Engineer: The target is a PqqD family protein from Microbacterium sp. BH-3-3-3: MDMNSDHVLYKMAEIGWVRTGDVVYVTLPAQLRPFAVLQLSETGSAIWELVDGRRRISGIVAETARQWGIDEKDVADAVTSFADALVTQNVLGIRPE

The starting binder is a nanobody, numbered sequentially along its chain: QVQLQESGGGLVQSGGSLRLSCAASRNDVKFNDMGWYRQAPGNQRELVASILGEFVLIYVDSVKGRFTISRDIAENTVYLQMNSLNPEDTAVYYCKGVRRIRGRDFDYWGKGTQVTVSS

A model of the two together, with the target as the first chain:
Amino acid sequence: MDMNSDHVLYKMAEIGWVRTGDVVYVTLPAQLRPFAVLQLSETGSAIWELVDGRRRISGIVAETARQWGIDEKDVADAVTSFADALVTQNVLGIRPE
Amino acid sequence: QVQLQESGGGLVQSGGSLRLSCAASRNDVKFNDMGWYRQAPGNQRELVASILGEFVLIYVDSVKGRFTISRDIAENTVYLQMNSLNPEDTAVYYCKGVRRIRGRDFDYWGKGTQVTVSS
Repeated sequence: MDMNSDHVLYKMAEIGWVRTGDVVYVTLPAQLRPFAVLQLSETGSAIWELVDGRRRISGIVAETARQWGIDEKDVADAVTSFADALVTQNVLGIRPE
Repeated sequence: QVQLQESGGGLVQSGGSLRLSCAASRNDVKFNDMGWYRQAPGNQRELVASILGEFVLIYVDSVKGRFTISRDIAENTVYLQMNSLNPEDTAVYYCKGVRRIRGRDFDYWGKGTQVTVSS
């Protein structure tokens, strides 16, 4: 995945999801073999909530760092890995600004 | 150059539990994703559970609620906690690691560990 901090993450239109407690579950009914529900970790669920189709990756990093109380440089890899995982599964999309 | 090694398999009674571990032979070779697959005699190898990075947990329907995948990044190890086992879970379980290098996926497989569930 070639990601740029100026790129914007967005949830693919056909994706359903629900939050139960601190965990997000994502449904992929049109694309599953077999049909599966993805479970996000608590950390992944927190990042998921920041993916609004308007924030750049840098904005997600900044807000995640603020929420976790840690330096942005220590969060950037986590957000990039999150995006890589979900873009690879066609759950999230990425576009230039 | 990096090898994956499963452990924790064995014989267990129906309703019992097992915990599988899979460790990489080197801690300096990190995987983007890791997962567990299984193959029963006469069947194709099938996905059981996968964890993408530290963030996405994927389970096939037949194991959801009974199995839990987790990993320890520092120890370069992935685990599968298997509860409420039944004879249909009998299979060789394989660990898989995926490295993504410049947009390409490279798959790494363990040698497998036998899980046998008796009634």

Where does it sit?

Analyst: The site includes the target's strand around Leu38, Gln39 and Leu40, the loop residue Ser41, and helical residues such as Ser81, Phe82, Ala85 and Leu86. The binder's CDR2 makes most of the contacts, and CDR3 adds a salt bridge. Every structure and every verdict on binding here comes from computation, not measurement. Each mutant is compared with the template, the best design so far.

Engineer: What does V56T do? The binder's Val56 rests against the target's Leu38, Leu40 and Leu86.

Analyst: The mutant ranks worse, and the model cannot place it reliably. Threonine has valine's shape but trades a methyl for a hydroxyl, which is probably costly to bury among leucines.

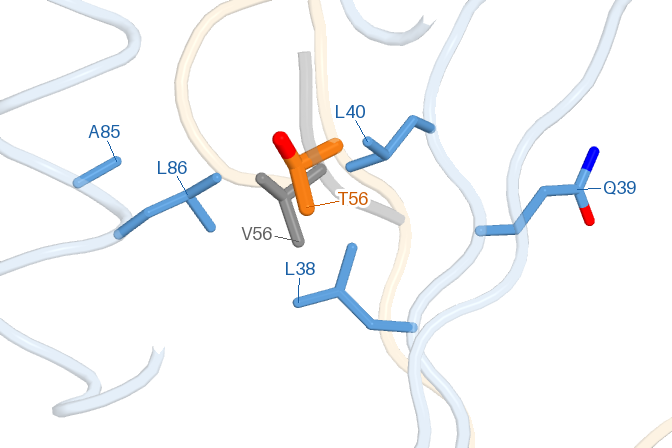
V56T near the target's Leu38, Leu40 and Leu86, with the old side chain gray, the new one orange and target residues blue. Only one of the repeated predictions is pictured each time, with dashes for its possible hydrogen bonds; some don't hold up in repeat predictions, and the text doesn't count them.

Engineer: And Y59F? Tyr59 only grazes the target's Ala36 and Gln39.

Analyst: Computed binding is about level, so the template stays. Phe59 forms a backbone hydrogen bond with the target's Val37, and the binder's Asp61 meets the target's Phe35 through backbone and side chain. However, the binder's Ile58 loses the target's Leu38, so gains and losses may cancel.

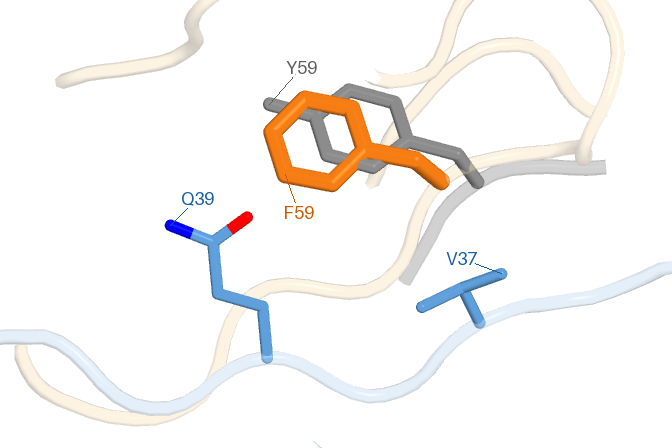
Y59F with the target's Val37 and Gln39.

Engineer: Leu57 lies against the target's Gln39, and their backbones hydrogen-bond. How does L57K fare?

Analyst: It is a poorer predicted binder, with no dependable pose. Lysine could make the same backbone bond, so the loss may come from replacing a hydrophobic side chain with a flexible, charged one.

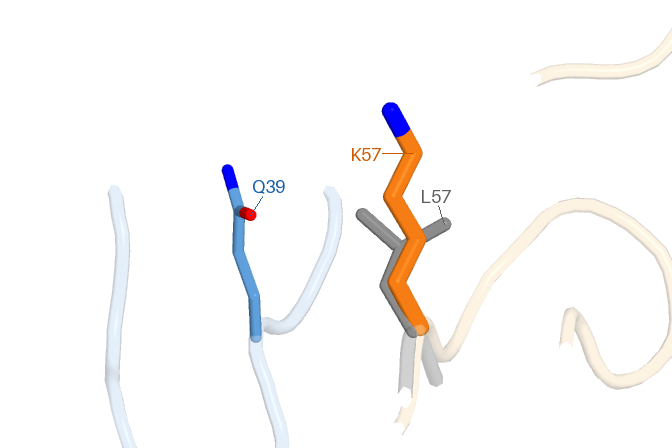
L57K beside the target's Gln39.

Engineer: What about L57P, at that same contact with Gln39?

Analyst: This ranks worse, again without a trustworthy placement. Proline lacks an amide hydrogen and constrains the backbone, which probably spoils strand pairing.

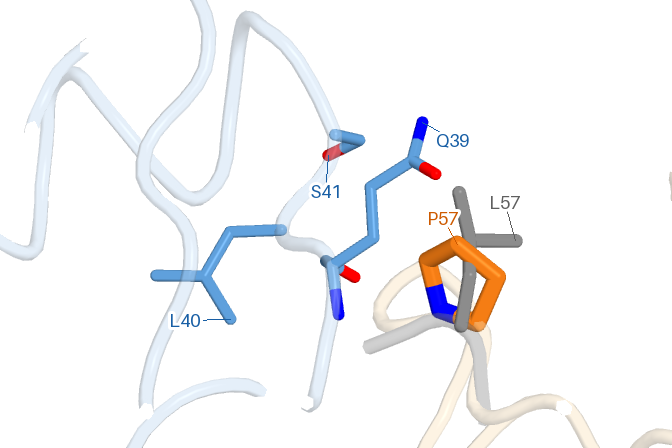
L57P overlaid on the template's pose, with the target's Gln39, Leu40 and Ser41.

Engineer: Phe55 has a backbone hydrogen bond with the target's Ser41 and touches its Thr43, Gly44, Ala78, Ser81 and Phe82. What happens with F55D?

Analyst: The modelled interface improves greatly, and this mutant becomes the template. Asp55 gives up the ring's contacts but keeps the backbone bond, sits against Ser41 and adds another hydrogen bond to it. The binder's Val56 now reaches the target's Phe82, Tyr59 pairs with the target's Val37 backbone, and Val60 touches the target's Pro34. A small polar group seems to suit this spot, and removing the ring may let the whole strand settle.

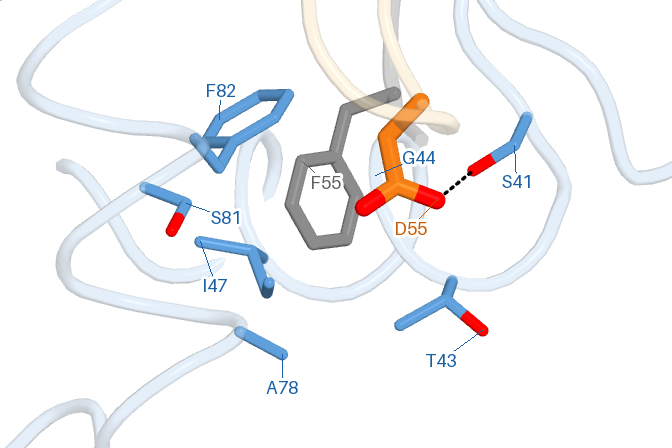
F55D among the target's Ser41, Thr43, Gly44, Ala78, Ser81 and Phe82.

Engineer: How about I58L? Ile58 leans on the target's Leu38.

Analyst: The ranking hardly moves, and Ile58 stays. Leucine keeps Leu38 and also reaches the target's Ala36, so either hydrophobic shape apparently fits.

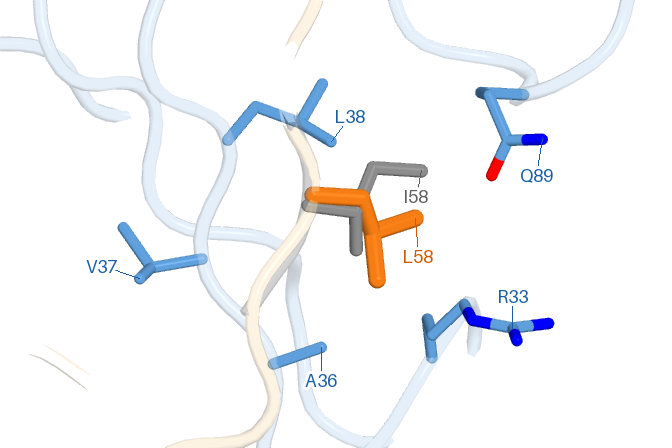
I58L near the target's Ala36 and Leu38.

Engineer: Glu54 now just brushes the target's Ser41. What does E54N do?

Analyst: Computed binding goes down. Asn54 has the same marginal contact, so the contacts don't explain it. The lost negative charge may matter.

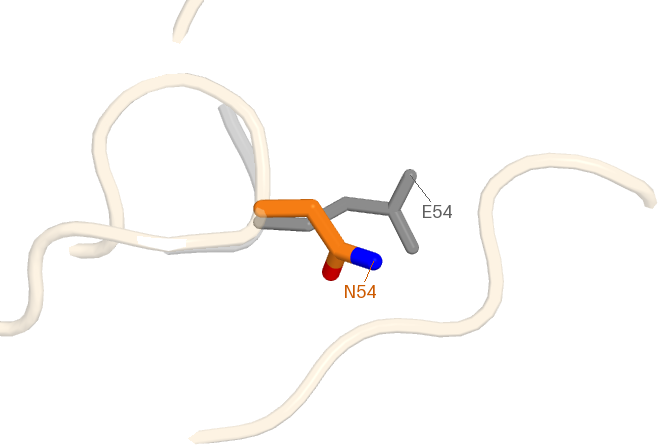
E54N, with no target residue close enough to be drawn.

Engineer: In this template, Tyr59 pairs with the target's Val37 backbone and lies against its Gln39. And with Y59S?

Analyst: The mutant is less likely to bind, by the model. Serine keeps the backbone bond but loses Gln39. Since phenylalanine is tolerated in the earlier template, the aromatic ring may be what counts, as cover or as support for the strand.

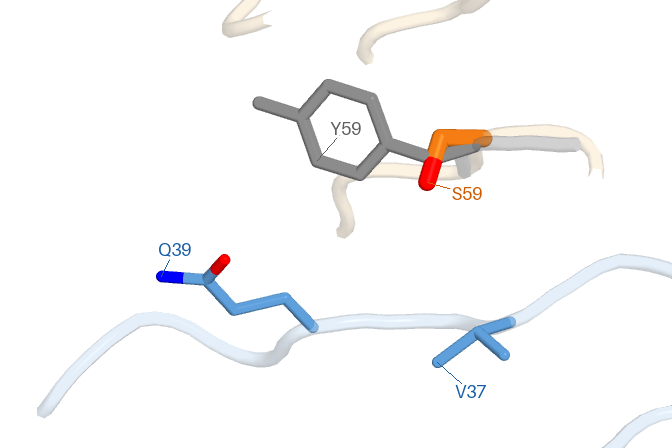
Y59S with the target's Val37 and Gln39.

Engineer: Take D55G. Asp55 is nestled against the target's Ser41 and hydrogen-bonded to it.

Analyst: That ranks far worse, and no reliable pose emerges. Glycine removes the side chain that meets Ser41 and probably loosens the turn. Merely clearing away the original ring is evidently not enough.

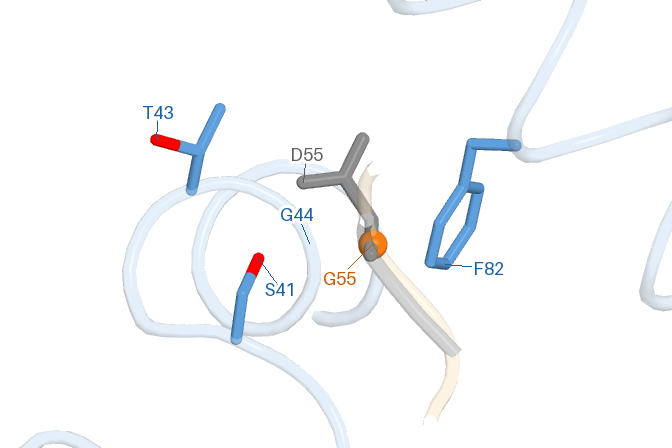
D55G near the target's Ser41, Thr43, Gly44 and Phe82.

Engineer: In CDR3, Arg100 forms the salt bridge with the target's Asp84. What comes of R100H?

Analyst: Predicted binding is essentially unchanged, and the template stands. His100 makes no lasting contact with the target, and the binder's Val60 loses the target's Pro34. The bridge seems to add little, perhaps because water competes for the charges.

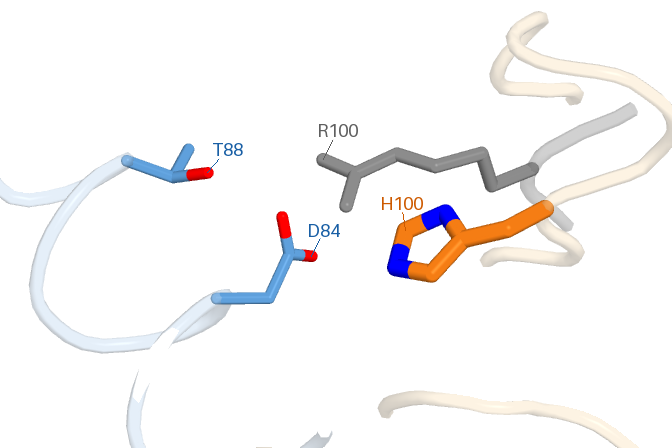
R100H with the target's Asp84 and Thr88.

Engineer: What does I58V make of Ile58's contact with the target's Leu38?

Analyst: The mutant ranks about the same and is not carried forward. Valine still reaches Leu38, suggesting that a smaller hydrophobic group suffices.

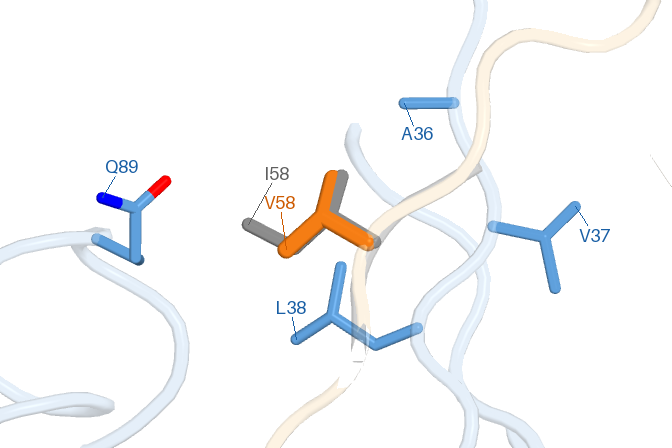
I58V near the target's Ala36 and Leu38.

Engineer: And E54L, where Glu54 skims the target's Ser41?

Analyst: The modelled interface deteriorates. Leu54 also scarcely meets Ser41, and the binder's Val60 slips off the target's Pro34. Both neutral replacements fare worse, which hints at a role for the charge, though no direct contact shows one.

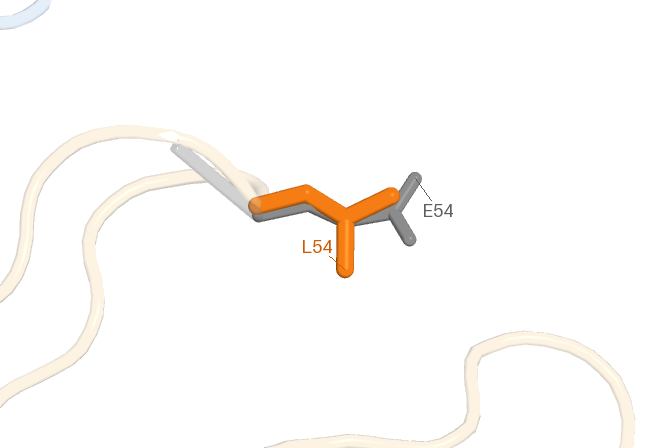
E54L, with no target residue within drawing range.

Engineer: Gly53 has no persistent contact with the target. How does G53S turn out?

Analyst: It is a better predicted binder and becomes the template, with Asp55 retained. Ser53 touches the target's Ser81. The binder's Asp55 and Ile58 gain the target's Gly44 and Ala36 respectively, while Leu52 leaves the target's Ala85 and Leu57 loses side-chain contact with the target's Gln39. Serine may fill a small gap beside the helix and adjust how the loop sits.

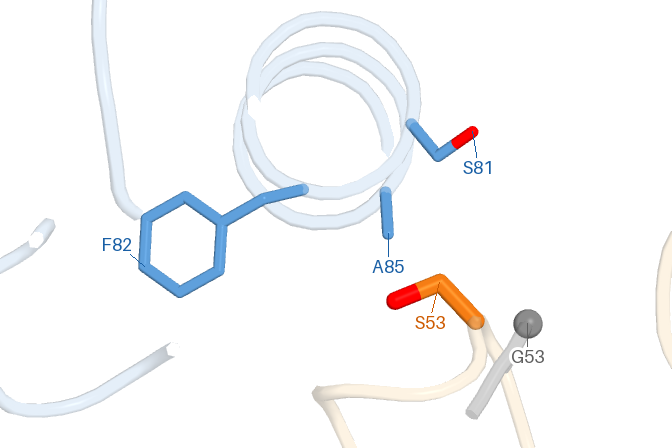
G53S facing the target's Ser81, Phe82 and Ala85.

Engineer: Val56 now sits among the target's Leu40, Phe82, Ala85 and Leu86. What about V56I?

Analyst: Computed binding falls sharply. Isoleucine gains the target's Leu38 but loses Ala85, and the binder's Ser53 comes off the target's Ser81. The extra carbon probably overfills the pocket and shifts the loop. Together with threonine, this suggests that both size and hydrophobicity matter here.

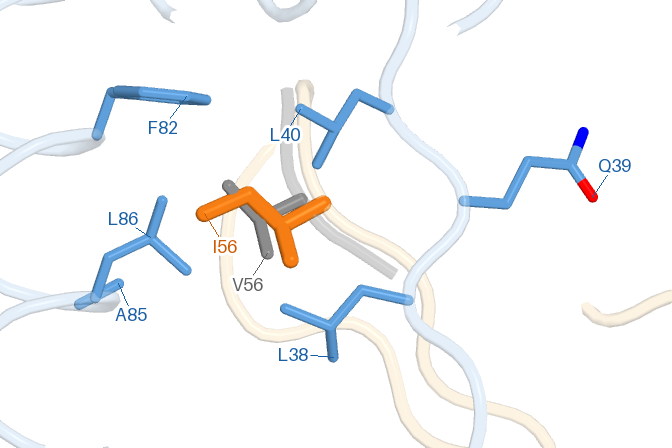
V56I among the target's Leu38, Leu40, Phe82, Ala85 and Leu86.

Engineer: Ser53 rests on the target's Ser81. What does S53A do?

Analyst: The mutant ranks far worse, although alanine still touches Ser81. The contacts leave this unexplained. The hydroxyl is the only difference and may stabilize the loop, but no hydrogen bond from it to the target is predicted.

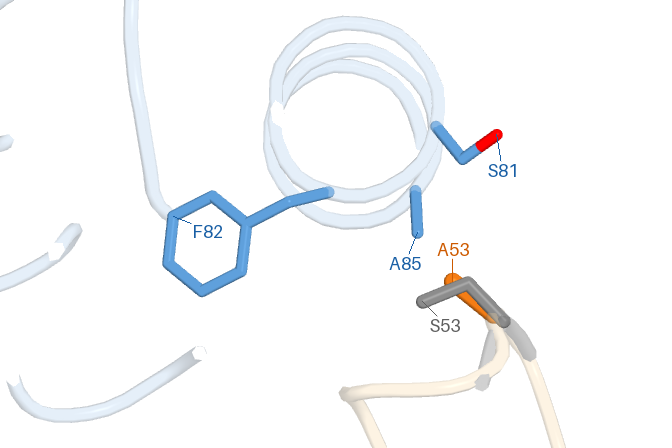
S53A facing the target's Ser81, Phe82 and Ala85.

Engineer: And S53F, at the same spot against Ser81?

Analyst: By the model it is much less likely to bind, and its placement is uncertain. The ring probably has no room beside the helix. With glycine and alanine also behind serine, the position seems to prefer a small side chain with a hydroxyl.

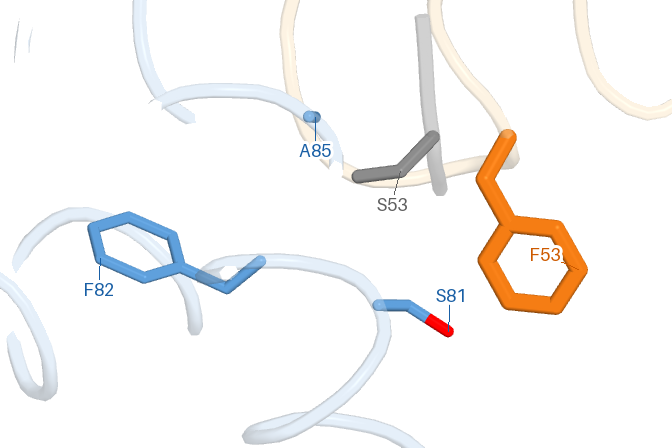
S53F near the target's Ser81, Phe82 and Ala85.

Engineer: Which design comes out best overall?

Analyst: The one carrying F55D and G53S, which ranks far better than the start and has a confidently predicted interface: QVQLQESGGGLVQSGGSLRLSCAASRNDVKFNDMGWYRQAPGNQRELVASILSEDVLIYVDSVKGRFTISRDIAENTVYLQMNSLNPEDTAVYYCKGVRRIRGRDFDYWGKGTQVTVSS

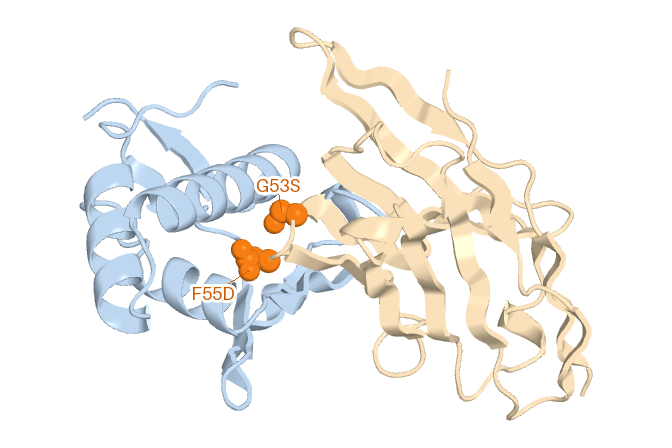
The whole final complex, with the target pale blue, the binder pale orange and the side chains that differ from the start as orange spheres.

Engineer: So what does this target want from a binder?

Analyst: The predictions favor a binder strand running along the target's own, with backbone hydrogen bonds from binder residues 55, 57, 59 and 61 to the target's Ser41, Gln39, Val37 and Phe35. On the binder, they favor aspartate at 55 for Ser41, valine at 56 for the pocket of Leu40, Phe82, Ala85 and Leu86, and serine at 53 against Ser81. Glu54, Leu57 and an aromatic residue at 59 are worth keeping. Position 58 accepts isoleucine, leucine or valine, and the Arg100 salt bridge looks dispensable.

They disfavor a polar or larger residue at 56, glycine or phenylalanine at 55, alanine or a bulky ring at 53, lysine or proline at 57, serine at 59, and the neutral replacements tried at 54.